The target is a pilus assembly protein from Nocardiopsis, or possibly one domain of it. The site is a largely hydrophobic helical surface near the start of the chain, together with neighbouring loops and a polar edge. The binder is a 91-residue minibinder with three helices. All structures and binding outcomes here come from computer prediction, not from measurement.

Target sequence: MFVMLLGILQYGLWAHAHHRAQAVATEALAAARAFGGSAGEGRSRGHALAEDLGGTVLRDVRVRVERGDATTSTRVDGTAISLVPGWNPSVSTTLSGPTEHVDGAAR

Starting binder sequence: HHHSPLEDALDEALAALALTVAKRASKLLVKLKEEDLDFARPIANGLTLFRGGVLKEARRIARETGDEEITRTYEEAIEILGKAVDDVFNN

Predicted complex (target, then binder):
């Protein structure tokens, strides 16, 4: 009972942190892949969202962005809040999408 | 009653762990309430189940065994966690 209930709660904390990492990665990707976007803008927008969400559930956020000619990719790493002494669960997510070279709104 | 040094050490370690977890959970709920109240409520619900199903049951067993120190440890954990979950629910 002790371990099972604690494990369920810890999984919920980890899953929430993972969802936040996905949101940060989505924001970073959108900014970095857009027409006229850059890897730097992607990282900046990702970190801005992480700050807005707060540093409790997901901490030590790291955003990596690479804008290639065909494909833009992002990776977000962080640490989930933990109920377990001495354990620092990690979160990592990678998203990618096509690099935009033409303003879609113009169409 | 029959006590091995290993059994006594395990019982004491488990009670100490439970108190540590209760203290961590209390601090976590304070921060969660400020950052994400909608998420803090289901966590507080789960911690209420932990308090009733694990901590109070462990206290009952410790009382029946007559171990007053272990009983007091669980009582402290129960009180700490109860205040923290009540604080979330009263917002």
């Amino acid at each position: 009972m002790f371990v099972m209930l604690l494990g369920i709660l810890q999984y919920g904390l980890w899953a929430h942190a993972h969802h936040r990492a996905q949101a940060v990665a989505t924001e970073a990707l959108a900014a970095a892949r857009a027409f006229g976007g850059s890897a730097g803008e992607g990282r900046s927008r990702g970190h801005a969202l992480a700050e807005d969400l707060g540093g409790t559930v997901l901490r030590d956020v790291r955003v990596r962005v690479e804008r290639g000619d065909a494909t833009t990719s992002t990776r977000v790493d962080g640490t989930a809040i933990s109920l377990v002494p001495g354990w620092n669960p990690s979160v990592s997510t990678t998203l990618s999408g096509p690099t935009e070279h033409v303003d879609g709104a113009a169409r | 009653h029959h006590h091995s040094p290993l059994e006594d050490a395990l019982d004491e370690a488990l009670a100490a762990l439970a108190l540590t977890v209760a203290k961590r959970a209390s601090k976590l709920l304070v921060k969660l309430k400020e950052e994400d109240l909608d998420f803090a409520r289901p966590i507080a619900n789960g911690l209420t189940l932990f308090r009733g199903g694990v901590l109070k049951e462990a206290r009952r067993i410790a009382r029946e065994t007559g171990d007053e120190e272990i009983t007091r440890t669980y009582e402290e954990a129960i009180e700490i966690l109860g205040k923290a979950v009540d604080d979330v629910f009263n917002n």

At the start, binder helices 1 and 2 cover target F2, L6, L9 and L13, and helix 1 also meets the target loop from I81 to P85. At the polar edge, binder E35 and D36 reach target H16, R20 and the loop around T56. Mutations always refer to the binder, and each design is made from, and compared with, the best design so far.

## Design 1: position 39

What happens when F39A trims an aromatic side chain in helix 2?

Result: The design comes out far behind in the prediction. Binder F39 lies against target L13 and H16, and with alanine there the complex cannot be placed reliably. A methyl group probably leaves too much of that surface uncovered. The starting design stays.

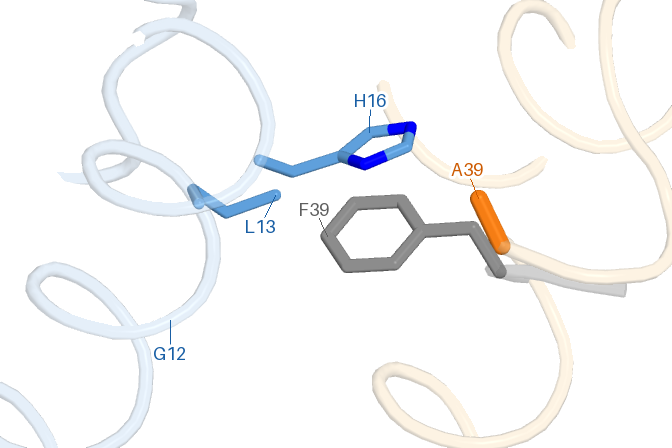
F39A beside target G12, L13 and H16, with the old side chain in gray, the new one in orange and target residues in blue. Each close-up shows one of several predicted models, with close polar atoms joined by dashes; the text follows the consensus of the predictions, so the two can differ.

## Design 2: positions 42 and 86

How does the binder fare with P42I in helix 2 and D86N in helix 3?

Result: The prediction puts this pair ahead, and both mutations are carried forward. Neither position touches the target consistently, before or after, so contacts do not explain the gain. Replacing proline may steady helix 2, but that effect cannot be separated from D86N.

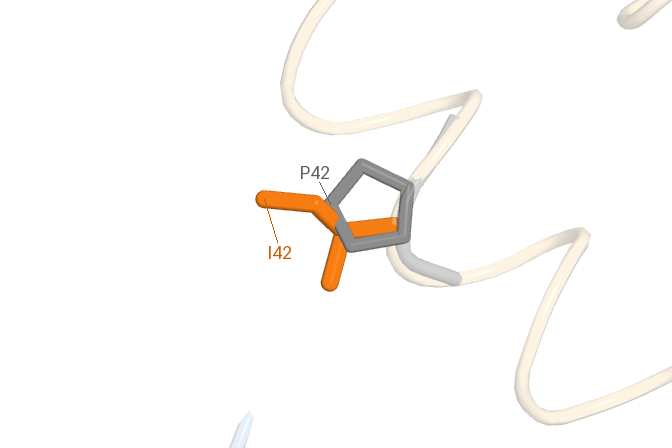
P42I, with no target residue near enough to be drawn.

## Design 3: positions 25 and 54

What follows from A25E in helix 1 together with V54F in helix 2?

Result: This design falls far behind, with no dependable predicted arrangement. Binder A25 only grazes target L83, while binder V54 rests against target M1 and F2. A charge beside a leucine could be costly, as could a bulky ring in place of valine. Either or both may be responsible.

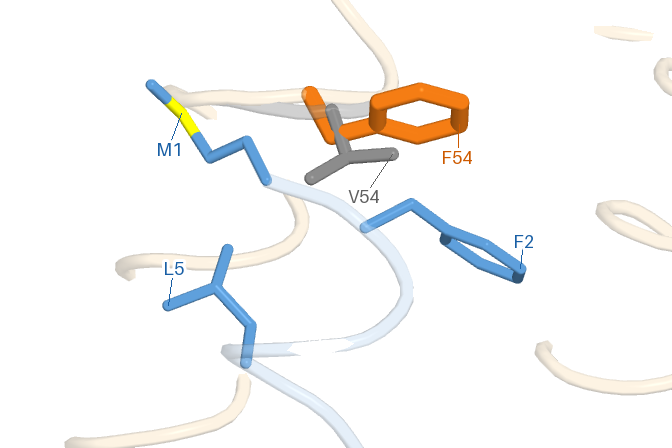
V54F near target M1, F2 and L5.

## Design 4: positions 17 and 24

How do L17F and R24E, both in helix 1, affect the design?

Result: They leave it far behind in the prediction. Binder L17 touches target F2 and P85, whereas phenylalanine keeps F2 and trades P85 for L6. Binder R24 hydrogen-bonds to the backbone of target S82 and leans on P85, but glutamate cannot donate that bond and only brushes target L83 and P85. Both mutations loosen contact with the same loop, a plausible cause of the drop.

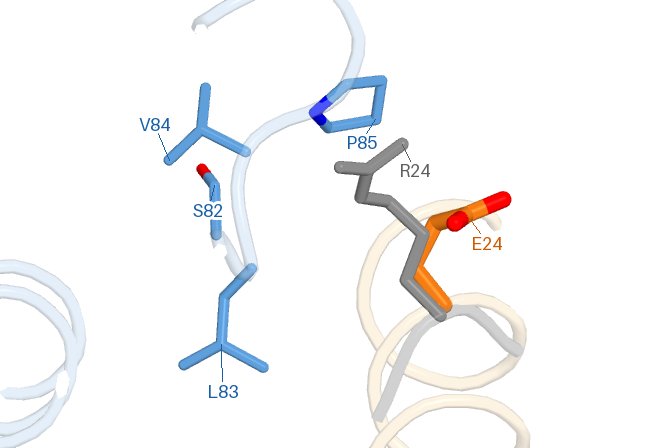
R24E beside target S82, L83, V84 and P85.

## Design 5: positions 5 and 46

What comes of P5D in helix 1 and G46Q in helix 2?

Result: The pair comes out far behind in the prediction. Binder position 5 stays clear of the target. Binder G46 hardly reaches target L9, and glutamine makes fuller contact with it, while binder L28 loses target L83. The new polar side chain may shift the helices on this greasy surface, though P5D could also contribute.

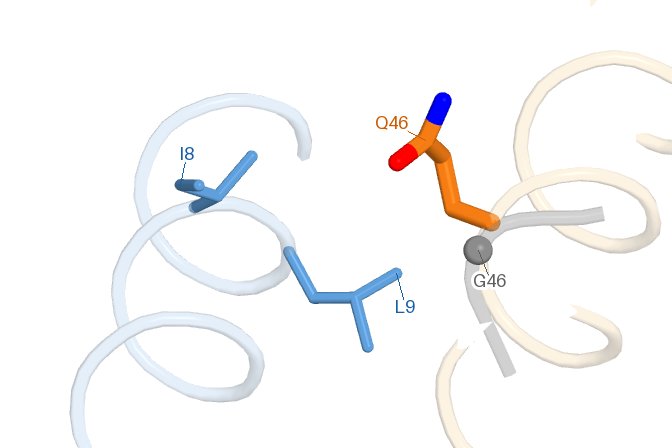
G46Q next to target I8 and L9.

## Design 6: positions 39 and 43

What if helix 2 takes both F39H and I43G?

Result: The prediction places the design far behind and settles on no trustworthy complex. Binder F39 and I43 both cover target L13, and F39 also meets target H16. Histidine is more polar than phenylalanine, and glycine removes a side chain and tends to weaken helices, so together they probably undo this hydrophobic patch.

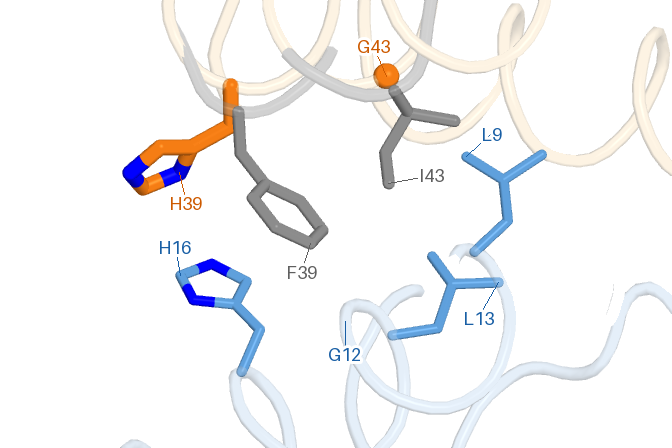
F39H and I43G, laid onto the earlier design's pose, near target L9, G12, L13 and H16.

## Design 7: position 17

What does L17A do in helix 1?

Result: It puts the design behind in the prediction. Binder L17 spans target F2 and P85, and alanine holds neither. Binder F50 picks up target L6, which apparently does not compensate. As a single mutation, this suggests that the reach of the leucine is useful.

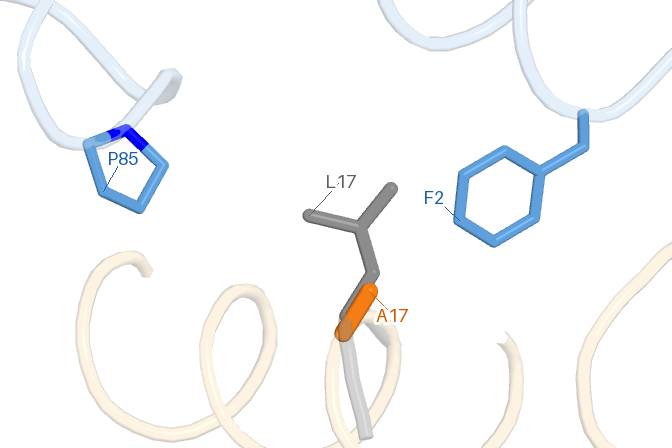
L17A with target F2 and P85.

## Design 8: position 58

What is the effect of A58K in helix 2?

Result: The design comes out ahead in the prediction, so A58K joins P42I and D86N. Neither alanine nor lysine makes lasting contact with the target. The gain belongs to this mutation, but the contacts offer no reason for it.

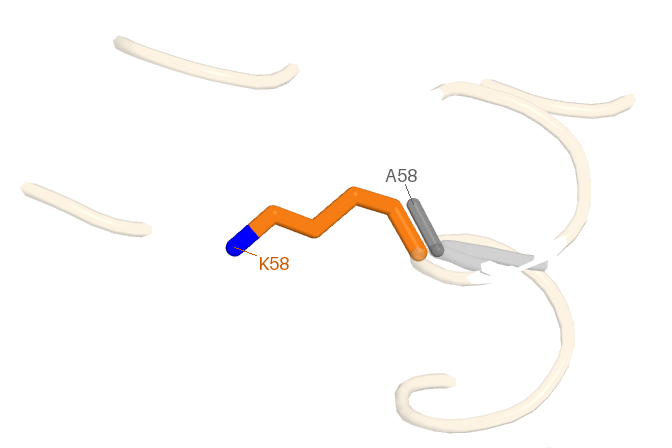
A58K, with no target residue within drawing range.

## Design 9: positions 18 and 28

How does helix 1 respond to the larger side chains of A18M and L28Y?

Result: In the prediction, this design ends up behind. Binder A18 touches target F2, and methionine loses that contact. Binder L28 nestles among target L13, I81 and L83, of which tyrosine keeps only I81. Binder L14, L17 and F50 also let go of target F2, suggesting that extra bulk at one or both positions disturbs the fit.

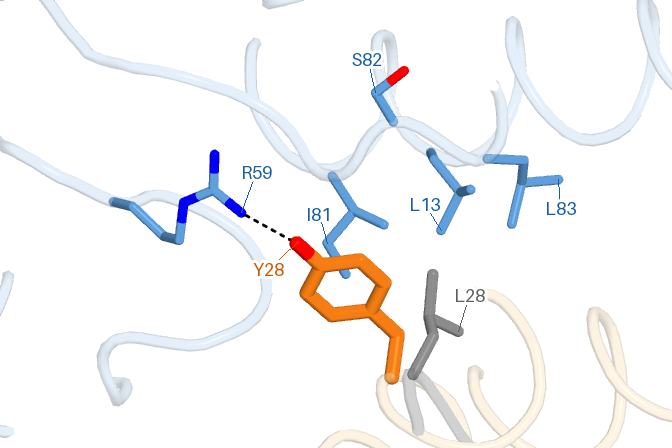
L28Y among target L13, R59, I81, S82 and L83.

## Design 10: positions 39 and 46

Where do F39L and G46Y, both in helix 2, leave the design?

Result: Far behind in the prediction. Leucine at binder position 39 keeps target H16 but loses L13. Tyrosine at 46 goes well beyond glycine's faint touch on target L9, contacting both L5 and L9 and hydrogen-bonding to the L5 backbone. Meanwhile, binder L28 loses target L83, and binder E35 loses its salt bridge to target R20. The added contacts may come at the expense of the wider fit.

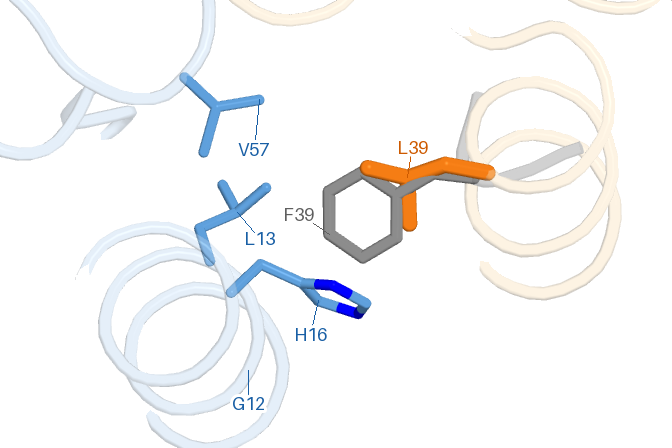
F39L beside target G12, L13, H16 and V57.

## Design 11: positions 25 and 39

What happens with A25S in helix 1 and F39M in helix 2?

Result: The design lands far behind in the prediction. Serine skims target L83 as alanine does, and methionine retains phenylalanine's contacts with target L13 and H16, so the contacts do not account for the loss. A flexible chain may replace a flat ring poorly, or serine may weaken helix 1.

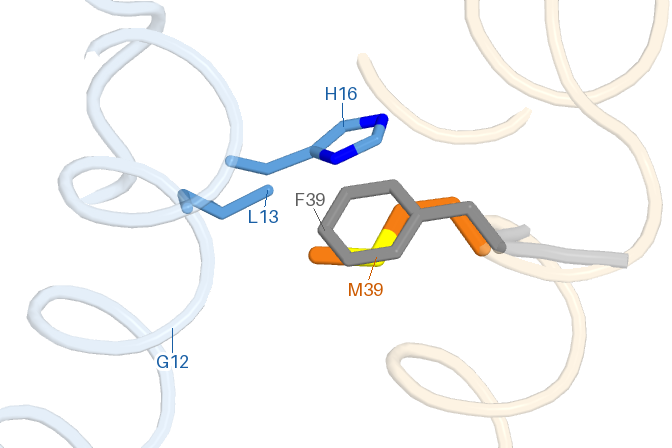
F39M near target G12, L13 and H16.

## Design 12: positions 35 and 47

How do the conservative mutations E35D in helix 1 and L47I in helix 2 fare?

Result: Together they come out far behind in the prediction. Binder E35 hydrogen-bonds to the backbone of target G55, T56 and V57, and to the T56 side chain. The shorter aspartate keeps the salt bridge to target R20 and a touch on T56, but loses those hydrogen bonds. At binder position 47, isoleucine only grazes target L9, which leucine contacts fully. Reach and shape seem to matter even when the chemistry is preserved.

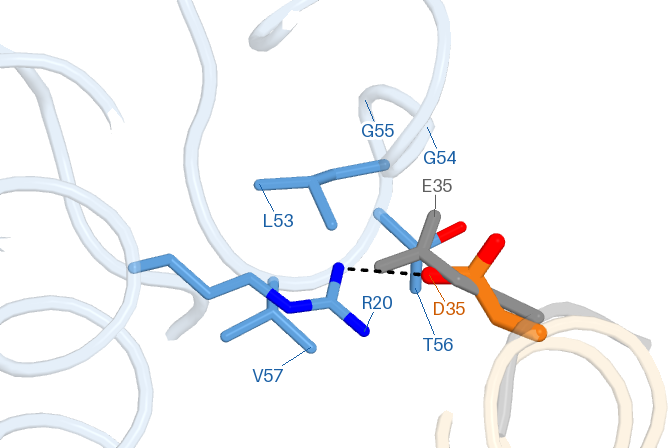
E35D with target R20 and the stretch from L53 to V57.

## Design 13: positions 31 and 35

What if K31Q and E35N replace two charges in helix 1 with neutral amides?

Result: The prediction leaves this design far behind, without a reliable binding position. Binder K31 lies against target T56, and binder E35 bonds to the same loop and to target R20. Asparagine is shorter than glutamate and uncharged, so it probably cannot maintain that network. The share due to K31Q is unknown.

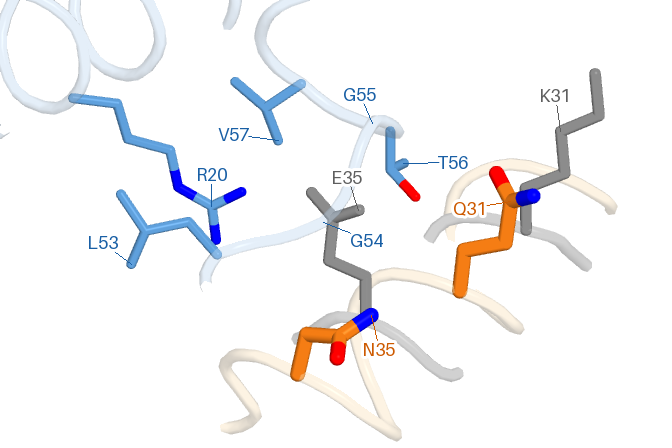
E35N and K31Q near target R20 and L53 through V57.

## Design 14: positions 31 and 35

What about K31L and E35K at the same positions?

Result: This pair also comes out far behind, and the predicted placement is uncertain. Leucine replaces the lysine beside target T56. Lysine at binder position 35 cannot accept hydrogen bonds from the target backbone and would bring positive charge toward target R20. That is a likely cause, although neither mutation is tested alone.

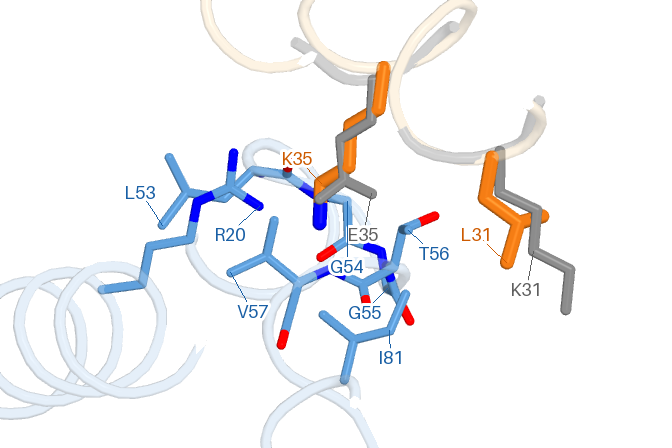
E35K and K31L, laid onto the earlier design's pose, near target R20, L53 through V57, and I81.

## Design 15: position 50

What does the larger ring of F50W do in helix 2?

Result: The design comes out about level in the prediction, and the mutation is not kept. Tryptophan retains phenylalanine's contacts with target F2 and L5 and adds L6. Binder V21 and R24 gain contacts with the target loop around V84, but binder L17 loses target F2 and binder L28 loses target L13. The gains and losses may cancel.

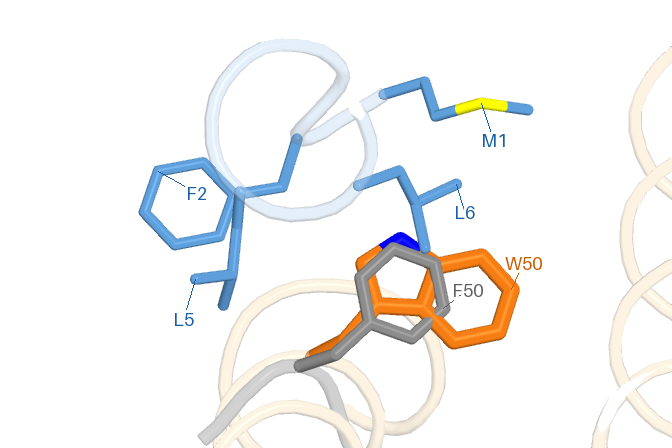
F50W beside target M1, F2, L5 and L6.

## Design 16: positions 24 and 34

How does the binder do with R24K and E34V in helix 1?

Result: It comes out ahead in the prediction, and both mutations are kept. Lysine gives up arginine's hydrogen bond to target S82 and its contact with P85, lying against target L83 instead. Binder position 34 has no consistent contact either way. Binder L17 moves from target F2 to L6, binder F50 adds L6, and binder E57 reaches F2, while binder E35 loses its salt bridge to target R20. A better overall seating may explain the gain, but neither mutation can be credited alone.

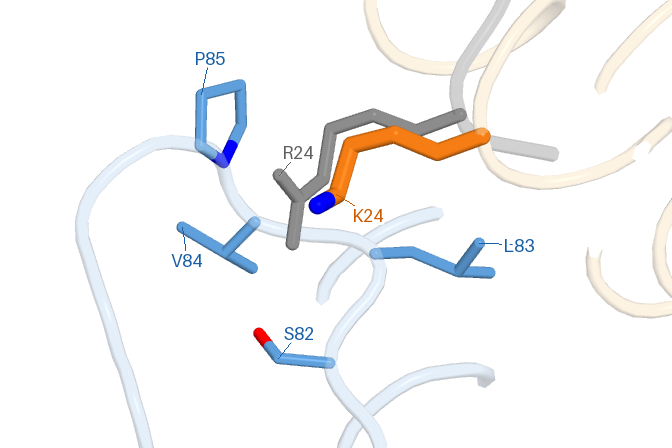
R24K next to target S82, L83, V84 and P85.

## What this target wants

Design 16 is the best overall, carrying R24K, E34V, P42I, A58K and D86N. It comes out far ahead of the starting design in the prediction, with a confidently modelled interface.

Final binder sequence: HHHSPLEDALDEALAALALTVAKKASKLLVKLKVEDLDFARIIANGLTLFRGGVLKEKRRIARETGDEEITRTYEEAIEILGKAVNDVFNN

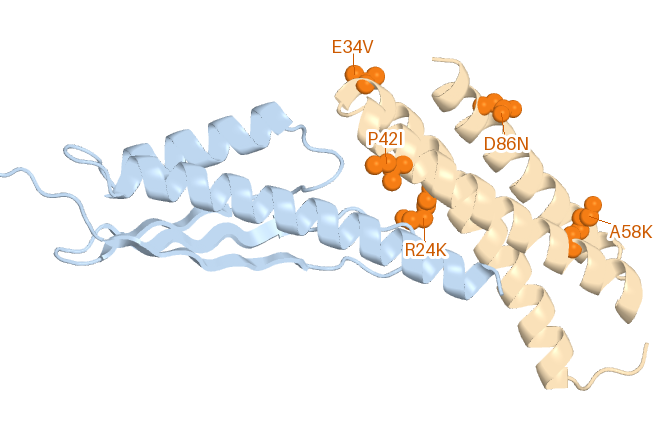
The whole final complex, with the target in pale blue, the binder in pale orange and side chains that differ from the start as orange spheres.

The predictions favor a closely fitted hydrophobic face. Binder F39 and I43 cover target L13, L28 fits among target L13, I81 and L83, and L47 meets target L9. Binder L17 reaches target L6 and P85, while L14, A18, F50 and V54 gather around target F2. Single mutations support phenylalanine at 39 and leucine at 17 over alanine, and show that position 50 accepts either phenylalanine or tryptophan.

At the polar edge, the predictions favor glutamate at binder position 35, long enough to hydrogen-bond to the target's T56 loop, with K31 alongside and D36 engaging target H16 and R20. Binder position 24 suits a long, positively charged side chain. The final design does without both the hydrogen bond to target S82 and the salt bridge from binder E35.

The predictions argue against replacing binder F39 or E35, adding bulk at 18, 25, 28, 46 or 54, and placing an acid at 24, though most of this evidence comes from paired mutations. Extra contacts do not guarantee a gain, and positions away from the interface, such as binder 58, can improve the predicted outcome.